The target was a ubiquitin-like domain-containing protein from bdelloid rotifers (Bdelloidea), possibly a single domain of it.

Target sequence: MSSKMHFLKLQIQYGGDVNELILSTNSSDPTVQELQQHIEKQLNIPTEVQRIMFKGQNLHEKPEGKLRRYGITNASLIRVVGRKQPIRR

Starting sequence of the 88-residue minibinder: SEEEEDRYRYDPSLREIEEIIQDQVAYANKLIQKVKADKSKDRPREIRKILRNLIKNAEKIAELFARKDQRIFLRLFAKALKKLIRSQ

Backbone model:
Amino acid sequence: MSSKMHFLKLQIQYGGDVNELILSTNSSDPTVQELQQHIEKQLNIPTEVQRIMFKGQNLHEKPEGKLRRYGITNASLIRVVGRKQPIRR
Amino acid sequence: SEEEEDRYRYDPSLREIEEIIQDQVAYANKLIQKVKADKSKDRPREIRKILRNLIKNAEKIAELFARKDQRIFLRLFAKALKKLIRSQ
């Protein structure tokens, strides 16, 4: 058990609600793609239709981008827009 | 129709729309103020680029909304954009 898990607690605004999301990763500086994957699991919004914003910055444009570059820290408010995609099958 | 509703399961609230616009415009204004503070030579070109990106991003965000919300968002965005430009 030598690898460390890091946790980043975020507030996700979606649909007039604010939900806590705990981003747990092997890295102290997770990527936007990792955030997108956690949002997809928790909110059921496919990553390809997510628009993720922080203080007017559009994170979804660069999935390989590191969250710290945008100034995201614990309790940061992330705005998410995107349709839940249920169907087919 | 109903298939449209399936693709568009989420309607943003008016408050959410207003907050997104406010954040987008405030960030663009922050970038414009940085350009103004830098005595570099191509300030009008850099400001135009910031404004084009702001508009492009707003349109991409609106694409995900129901049509009624797209119209509301873009109308409110245009108003906020006009205020931003006038304040420069």

The site spanned target strands bearing Y14, R51, M53, R79 and V81, loops around G15, G56 and R83, and helical E61. All structures were models of the target–binder complex, and all outcomes were predictions drawn from them rather than measurements. Each candidate was built on the incumbent, the best design so far, and compared with it; mutations were carried forward only where stated. Below, residues belong to the binder unless assigned to the target.

## Candidate 1: E19→D

E19, in helix 2, hydrogen-bonded to target Q13 and formed a salt bridge with target R79. The E19→D variant was predicted to bind more strongly than the starting design and became the incumbent. Aspartate kept these interactions and also packed against target R79, suggesting that the shorter acid fitted more closely.

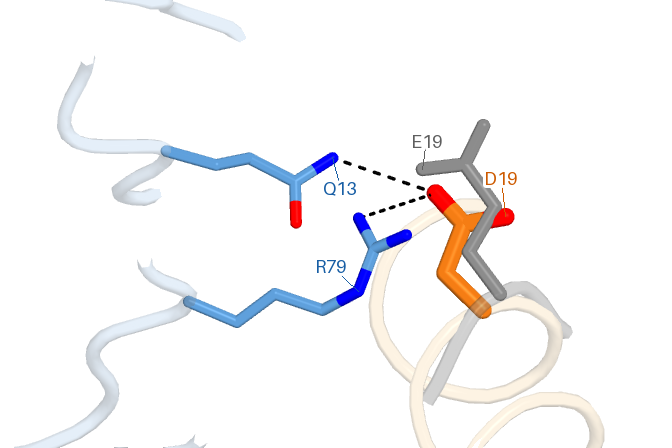
E19→D beside target Q13 and R79, with the old side chain gray, the new one orange and target residues blue. Here and below, any dashes link polar atoms that lie close in one sampled model; the description keeps to bonds found in a majority of the models.

## Candidate 2: K60→A

In the incumbent, K60 of helix 3 formed a salt bridge with target E61. With K60→A, the binder ranked far below the incumbent in predicted binding. Alanine only grazed target R51, the pose shifted, and Y10 and D19 lost hydrogen bonds. The lysine may have helped hold the binder in register.

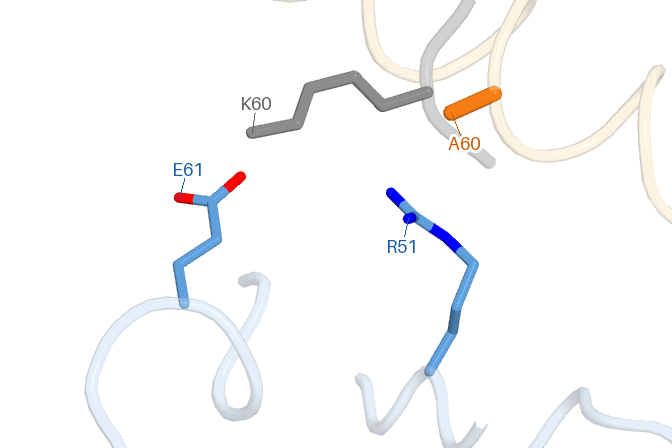
K60→A with target R51 and E61.

## Candidate 3: D23→E

D23, in helix 2, formed a salt bridge with target R79. When D23→E was introduced, modelled binding stayed about the same, and the incumbent was retained. Glutamate preserved the bridge and lay against target K55 and R79, but contacts lost at E16 and D19 may have offset this gain.

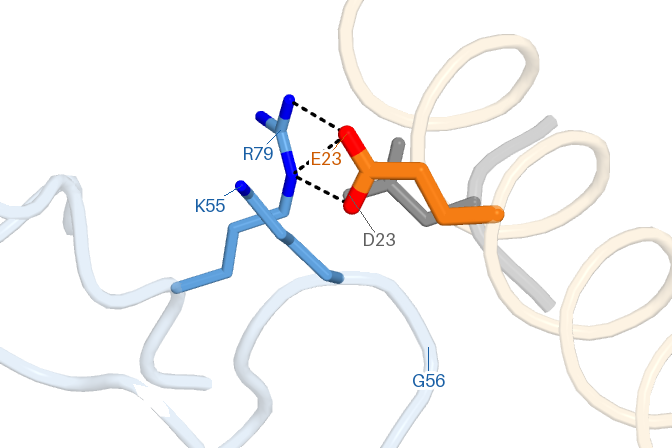
D23→E with target K55, G56 and R79.

## Candidate 4: R7→K + Q24→G

R7, in helix 1, made a backbone hydrogen bond with target R83, while Q24, in helix 2, hydrogen-bonded to the target's G56 backbone and N58. This variant was a far weaker predicted binder than the incumbent. Both new residues made only marginal contact. Glycine removed the bonding amide and may have destabilized the helix, although neither mutation was tested alone.

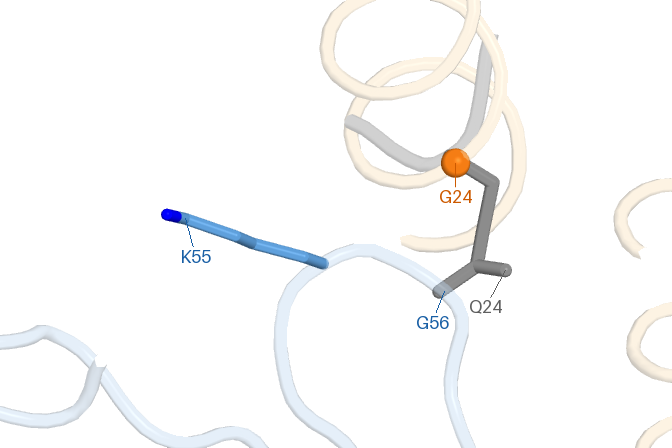
Q24→G near target K55 and G56, with the old binder superimposed on the new pose.

## Candidate 5: Y8→E + Y27→I

Y8, in helix 1, brushed target R83, and Y27, in helix 2, rested on target G56 and Q57. With both mutations, predicted binding ranked far below the incumbent's. The binder could not be placed reliably, so its contacts were unknown. Isoleucine may have covered the glycine-containing loop less well than a flat ring.

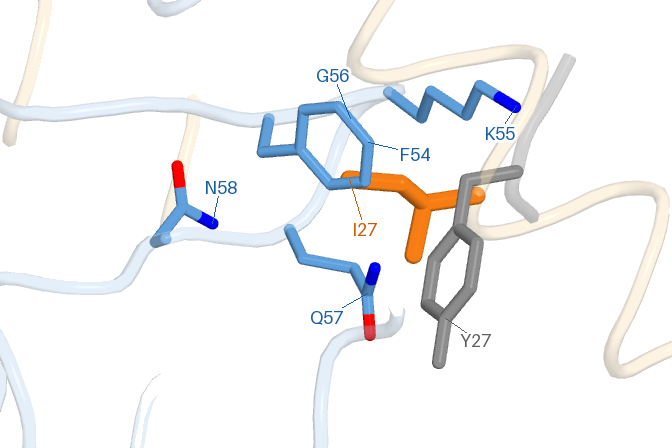
Y27→I overlaid on the earlier pose, beside target F54 through N58.

## Candidate 6: Y27→T + K60→P

Y27 covered target G56 and Q57, and K60 paired with target E61. When these mutations were introduced, predicted binding weakened greatly. No dependable pose emerged. Proline may have disrupted helix 3, but its effect could not be separated from loss of the aromatic ring.

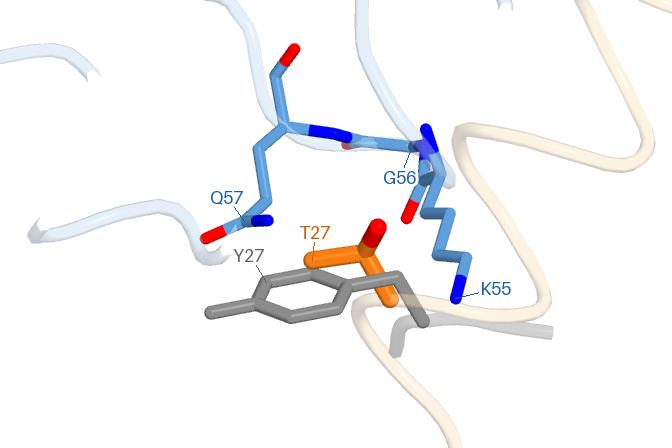
Y27→T overlaid on the earlier pose, beside target K55, G56 and Q57.

## Candidate 7: K60→R + F65→I

K60 bridged to target E61, while loop residue F65 packed against target V81. The variant was computed to be a weaker binder than the incumbent. R60 lay against target R51, bringing like charges together, and I65 scarcely reached target V81. Repulsion, reduced hydrophobic contact or both could have been responsible.

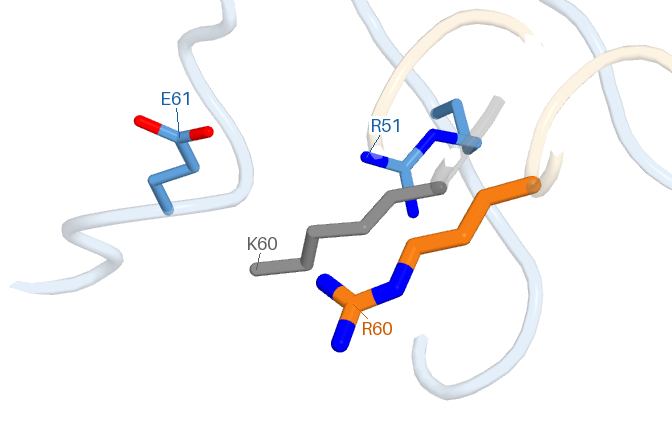
K60→R with target R51 and E61.

## Candidate 8: Y8→W + Q24→V

Y8 lightly contacted target R83, and Q24 hydrogen-bonded to target G56 and N58. With this pair, the binder was predicted to rank far below the incumbent. Tryptophan gained packing against target R83 and P86, whereas valine touched target G56 without hydrogen bonding. As with glycine, loss of the Q24 amide was a plausible but unisolated cause.

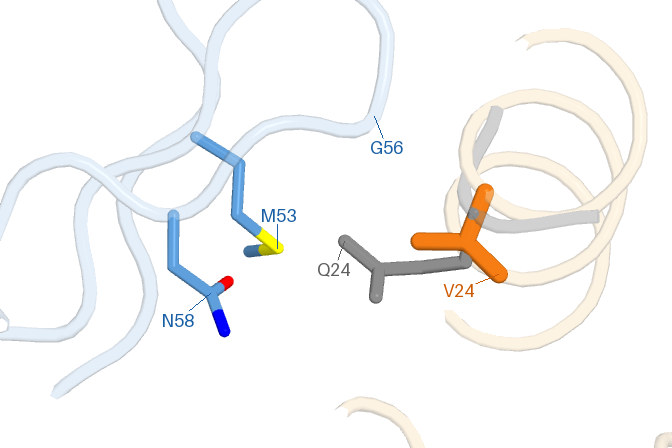
Q24→V with target M53, G56 and N58.

## Candidate 9: Y10→W + E16→M

Loop residue Y10 sat against target Y14, V81 and G82; both it and E16, in helix 2, hydrogen-bonded to the target's G15 backbone. Introducing these mutations greatly weakened modelled binding. W10 retained only target Y14, and M16 lay along target Q13, Y14 and G15. Nonpolar contact apparently did not compensate for the lost hydrogen bonds.

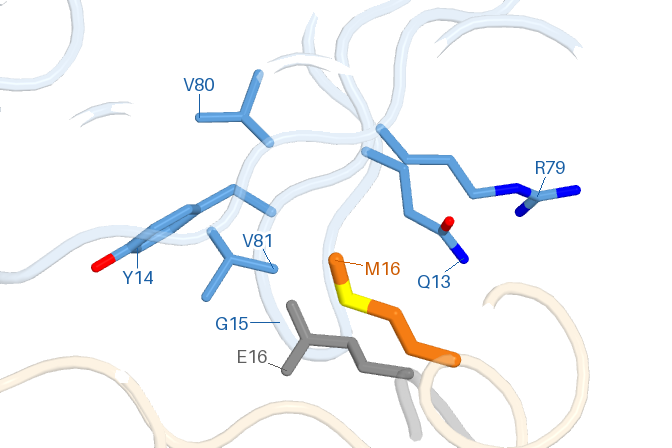
E16→M with target Q13 through G15 and R79 through V81.

## Candidate 10: E16→K

E16 touched target G15 and hydrogen-bonded to its backbone. The E16→K variant was predicted to bind far more weakly than the incumbent. Its placement was uncertain. Lysine cannot accept a hydrogen bond through its charged side chain, and that charge probably suited this arginine-rich surface poorly.

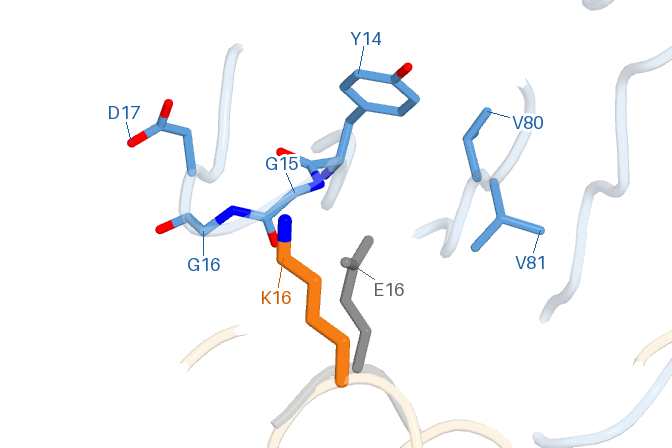
E16→K overlaid on the earlier pose, near target Y14 through D17, V80 and V81.

## Candidate 11: N57→R

N57, in helix 3, made glancing contact with target N58 and E61. With N57→R, the binder ranked below the incumbent in predicted binding. Arginine packed against target N58 and bridged to target E61, but D23 lost its bridge to target R79 and D19 its bond to target Q13. Accommodating the larger residue seemingly cost more than it gained.

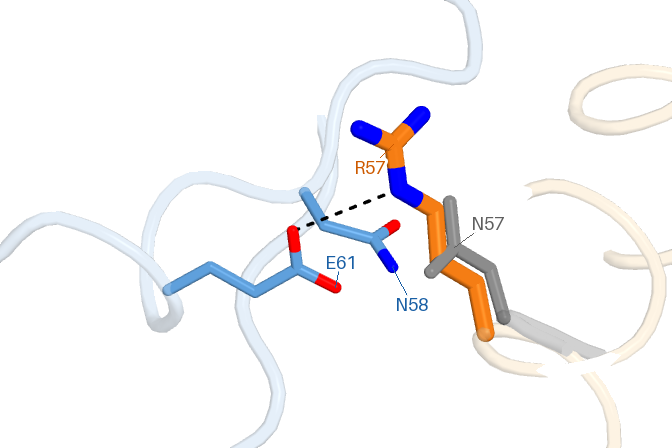
N57→R with target N58 and E61.

## Candidate 12: E16→R + N57→E

E16 bonded to the target's G15 backbone, while N57 skirted target N58 and E61. When both were mutated, computed binding fell sharply. The model gave no reliable arrangement. A positive residue at position 16 was again a likely liability, though E57 might also have repelled target E61.

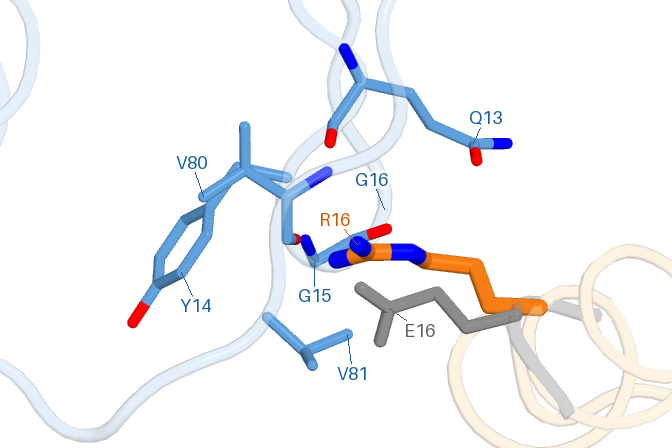
E16→R overlaid on the earlier pose, near target Q13 through G16, V80 and V81.

## Candidate 13: D19→Q

D19 hydrogen-bonded to target Q13 and formed a salt bridge with target R79. The D19→Q variant was a weaker predicted binder than the incumbent. Glutamine packed against and hydrogen-bonded to target R79 but lacked the ion pair and the bond to target Q13, suggesting a preference for the short acid.

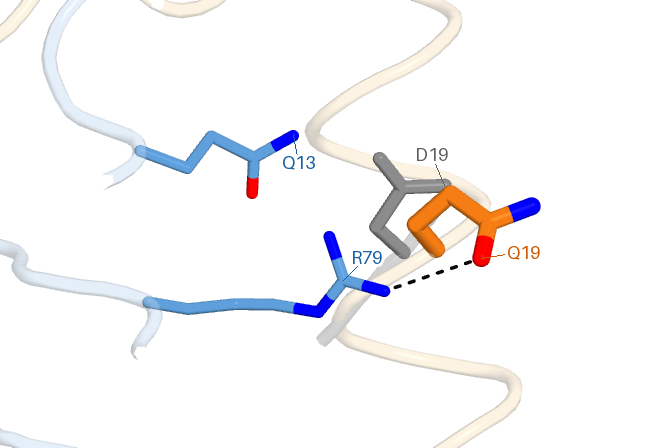
D19→Q with target Q13 and R79.

## Candidate 14: Y10→L

Y10 contacted target Y14, V81 and G82 and bonded to the target's G15 backbone. With Y10→L, predicted binding ranked far below the incumbent's. No trustworthy pose was obtained. Leucine lacks both ring and hydroxyl, so hydrophobicity alone was probably insufficient here.

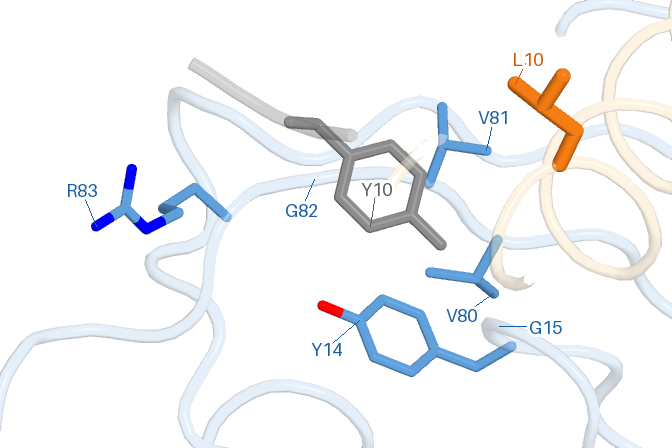
Y10→L overlaid on the earlier pose, near target Y14, G15 and V80 through R83.

## Candidate 15: R9→Q + Y27→Q

Loop residue R9 made a backbone hydrogen bond with target R83, and Y27 lay over target G56 and Q57. Introducing the glutamines greatly weakened predicted binding. Q9 hardly met target R83; Q27 kept the tyrosine's partners, but I20 lost contact with target M53. Either mutation could have loosened the interface.

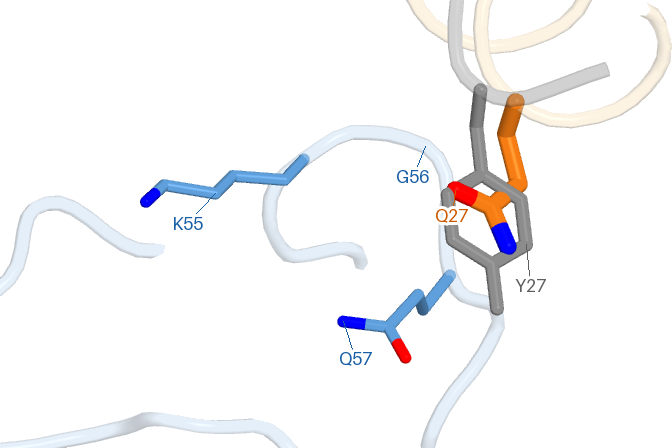
Y27→Q with target K55, G56 and Q57.

## Candidate 16: D23→E + L64→V

D23 paired with target R79, and L64, in helix 3, leaned on target R51. The variant was predicted to bind more strongly than the incumbent and replaced it. E23 kept the bridge, V64 nestled against target V49, R51 and G82, and E63 bridged to target R51, although D19 lost contacts. Because D23→E alone had been neutral, the gain probably came from the compact valine, by itself or together with E23.

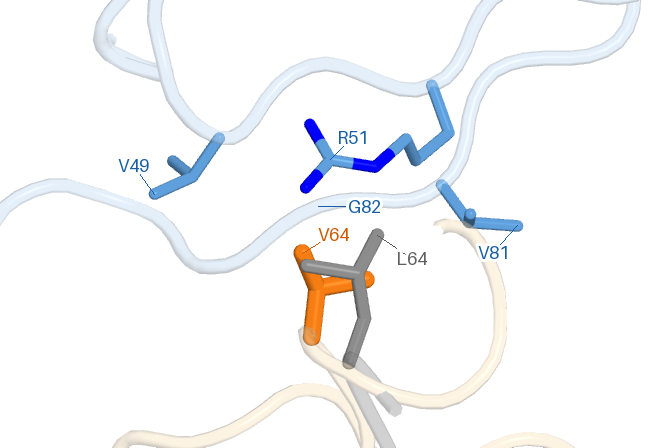
L64→V with target V49, R51, V81 and G82.

## Candidate 17: N57→F

In the new incumbent, N57 packed against target N58. With N57→F, the binder ranked far lower in predicted binding. Phenylalanine contacted target M53 instead, the pose shifted, and Y8 and Y10 lost their hydrogen bonds. As with arginine, bulk here appeared to disturb distant contacts.

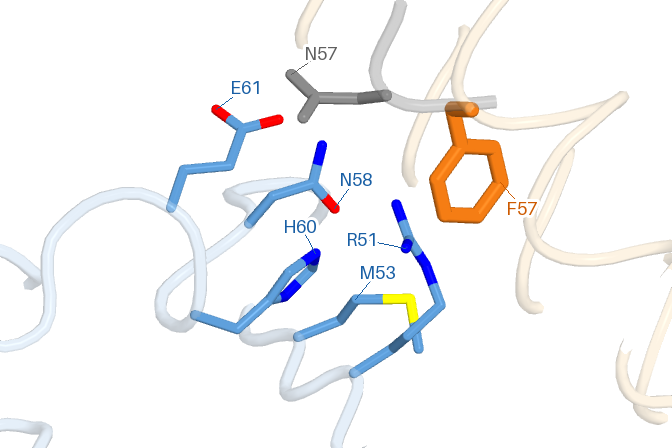
N57→F with target R51, M53, N58, H60 and E61.

## Candidate 18: Y27→F + I61→L

Y27 rested on target G56 and Q57, and I61, in helix 3, on target M53. When these mutations were introduced, modelled binding weakened greatly. F27 kept its loop contacts, but L61 left target M53 and only brushed target R51; the binder shifted, breaking hydrogen bonds at Y8 and Y10. The altered shape at position 61 was a plausible cause, though the missing hydroxyl could not be excluded.

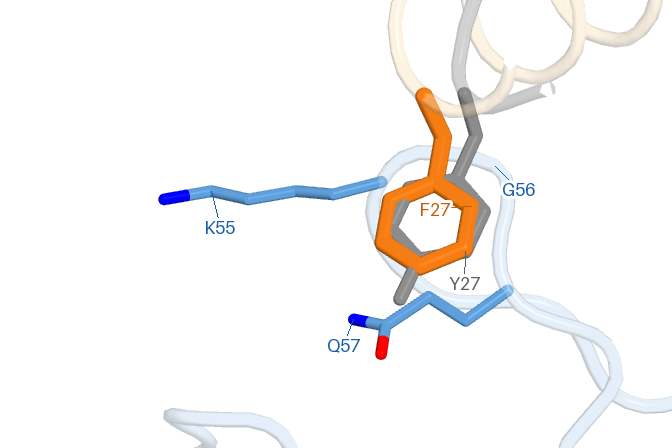
Y27→F with target K55, G56 and Q57.

## Final design and target preferences

The best design was candidate 16, carrying E19→D + D23→E + L64→V. It ranked far above the starting design in predicted binding, with a confidently modelled interface.

Final sequence: SEEEEDRYRYDPSLREIEDIIQEQVAYANKLIQKVKADKSKDRPREIRKILRNLIKNAEKIAEVFARKDQRIFLRLFAKALKKLIRSQ

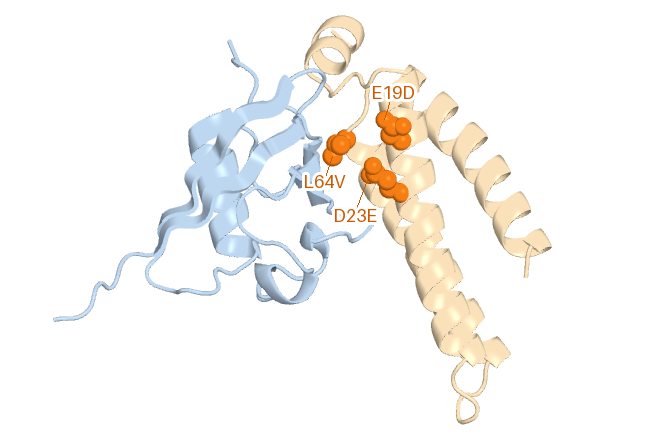
The final complex, with the target pale blue, the binder pale orange and side chains differing from the start as orange spheres.

The predictions favored acidic residues facing the target's arginines: E23 at target R79 and E63 at target R51. Aspartate was preferred at position 19, although its early contacts did not persist in the final model. The target's glycine-containing loops were best served by tyrosine at position 10 and glutamate at 16 near target G15, and by glutamine at 24 and tyrosine at 27 near target G56. Hydrophobic contact came from I20 and I61 on target M53, F65 on target V81, and a compact valine at 64. The preferences at 24, 27, 61 and 65 rested only on paired mutations, and positions 20 and 63 were never varied.

The predictions also favored keeping lysine at 60 and avoiding positive charge at 16, bulky residues at 57 and replacement of the tyrosine at 10. New local contacts were often insufficient when they came with a shifted pose or the loss of hydrogen bonds to the target's backbone.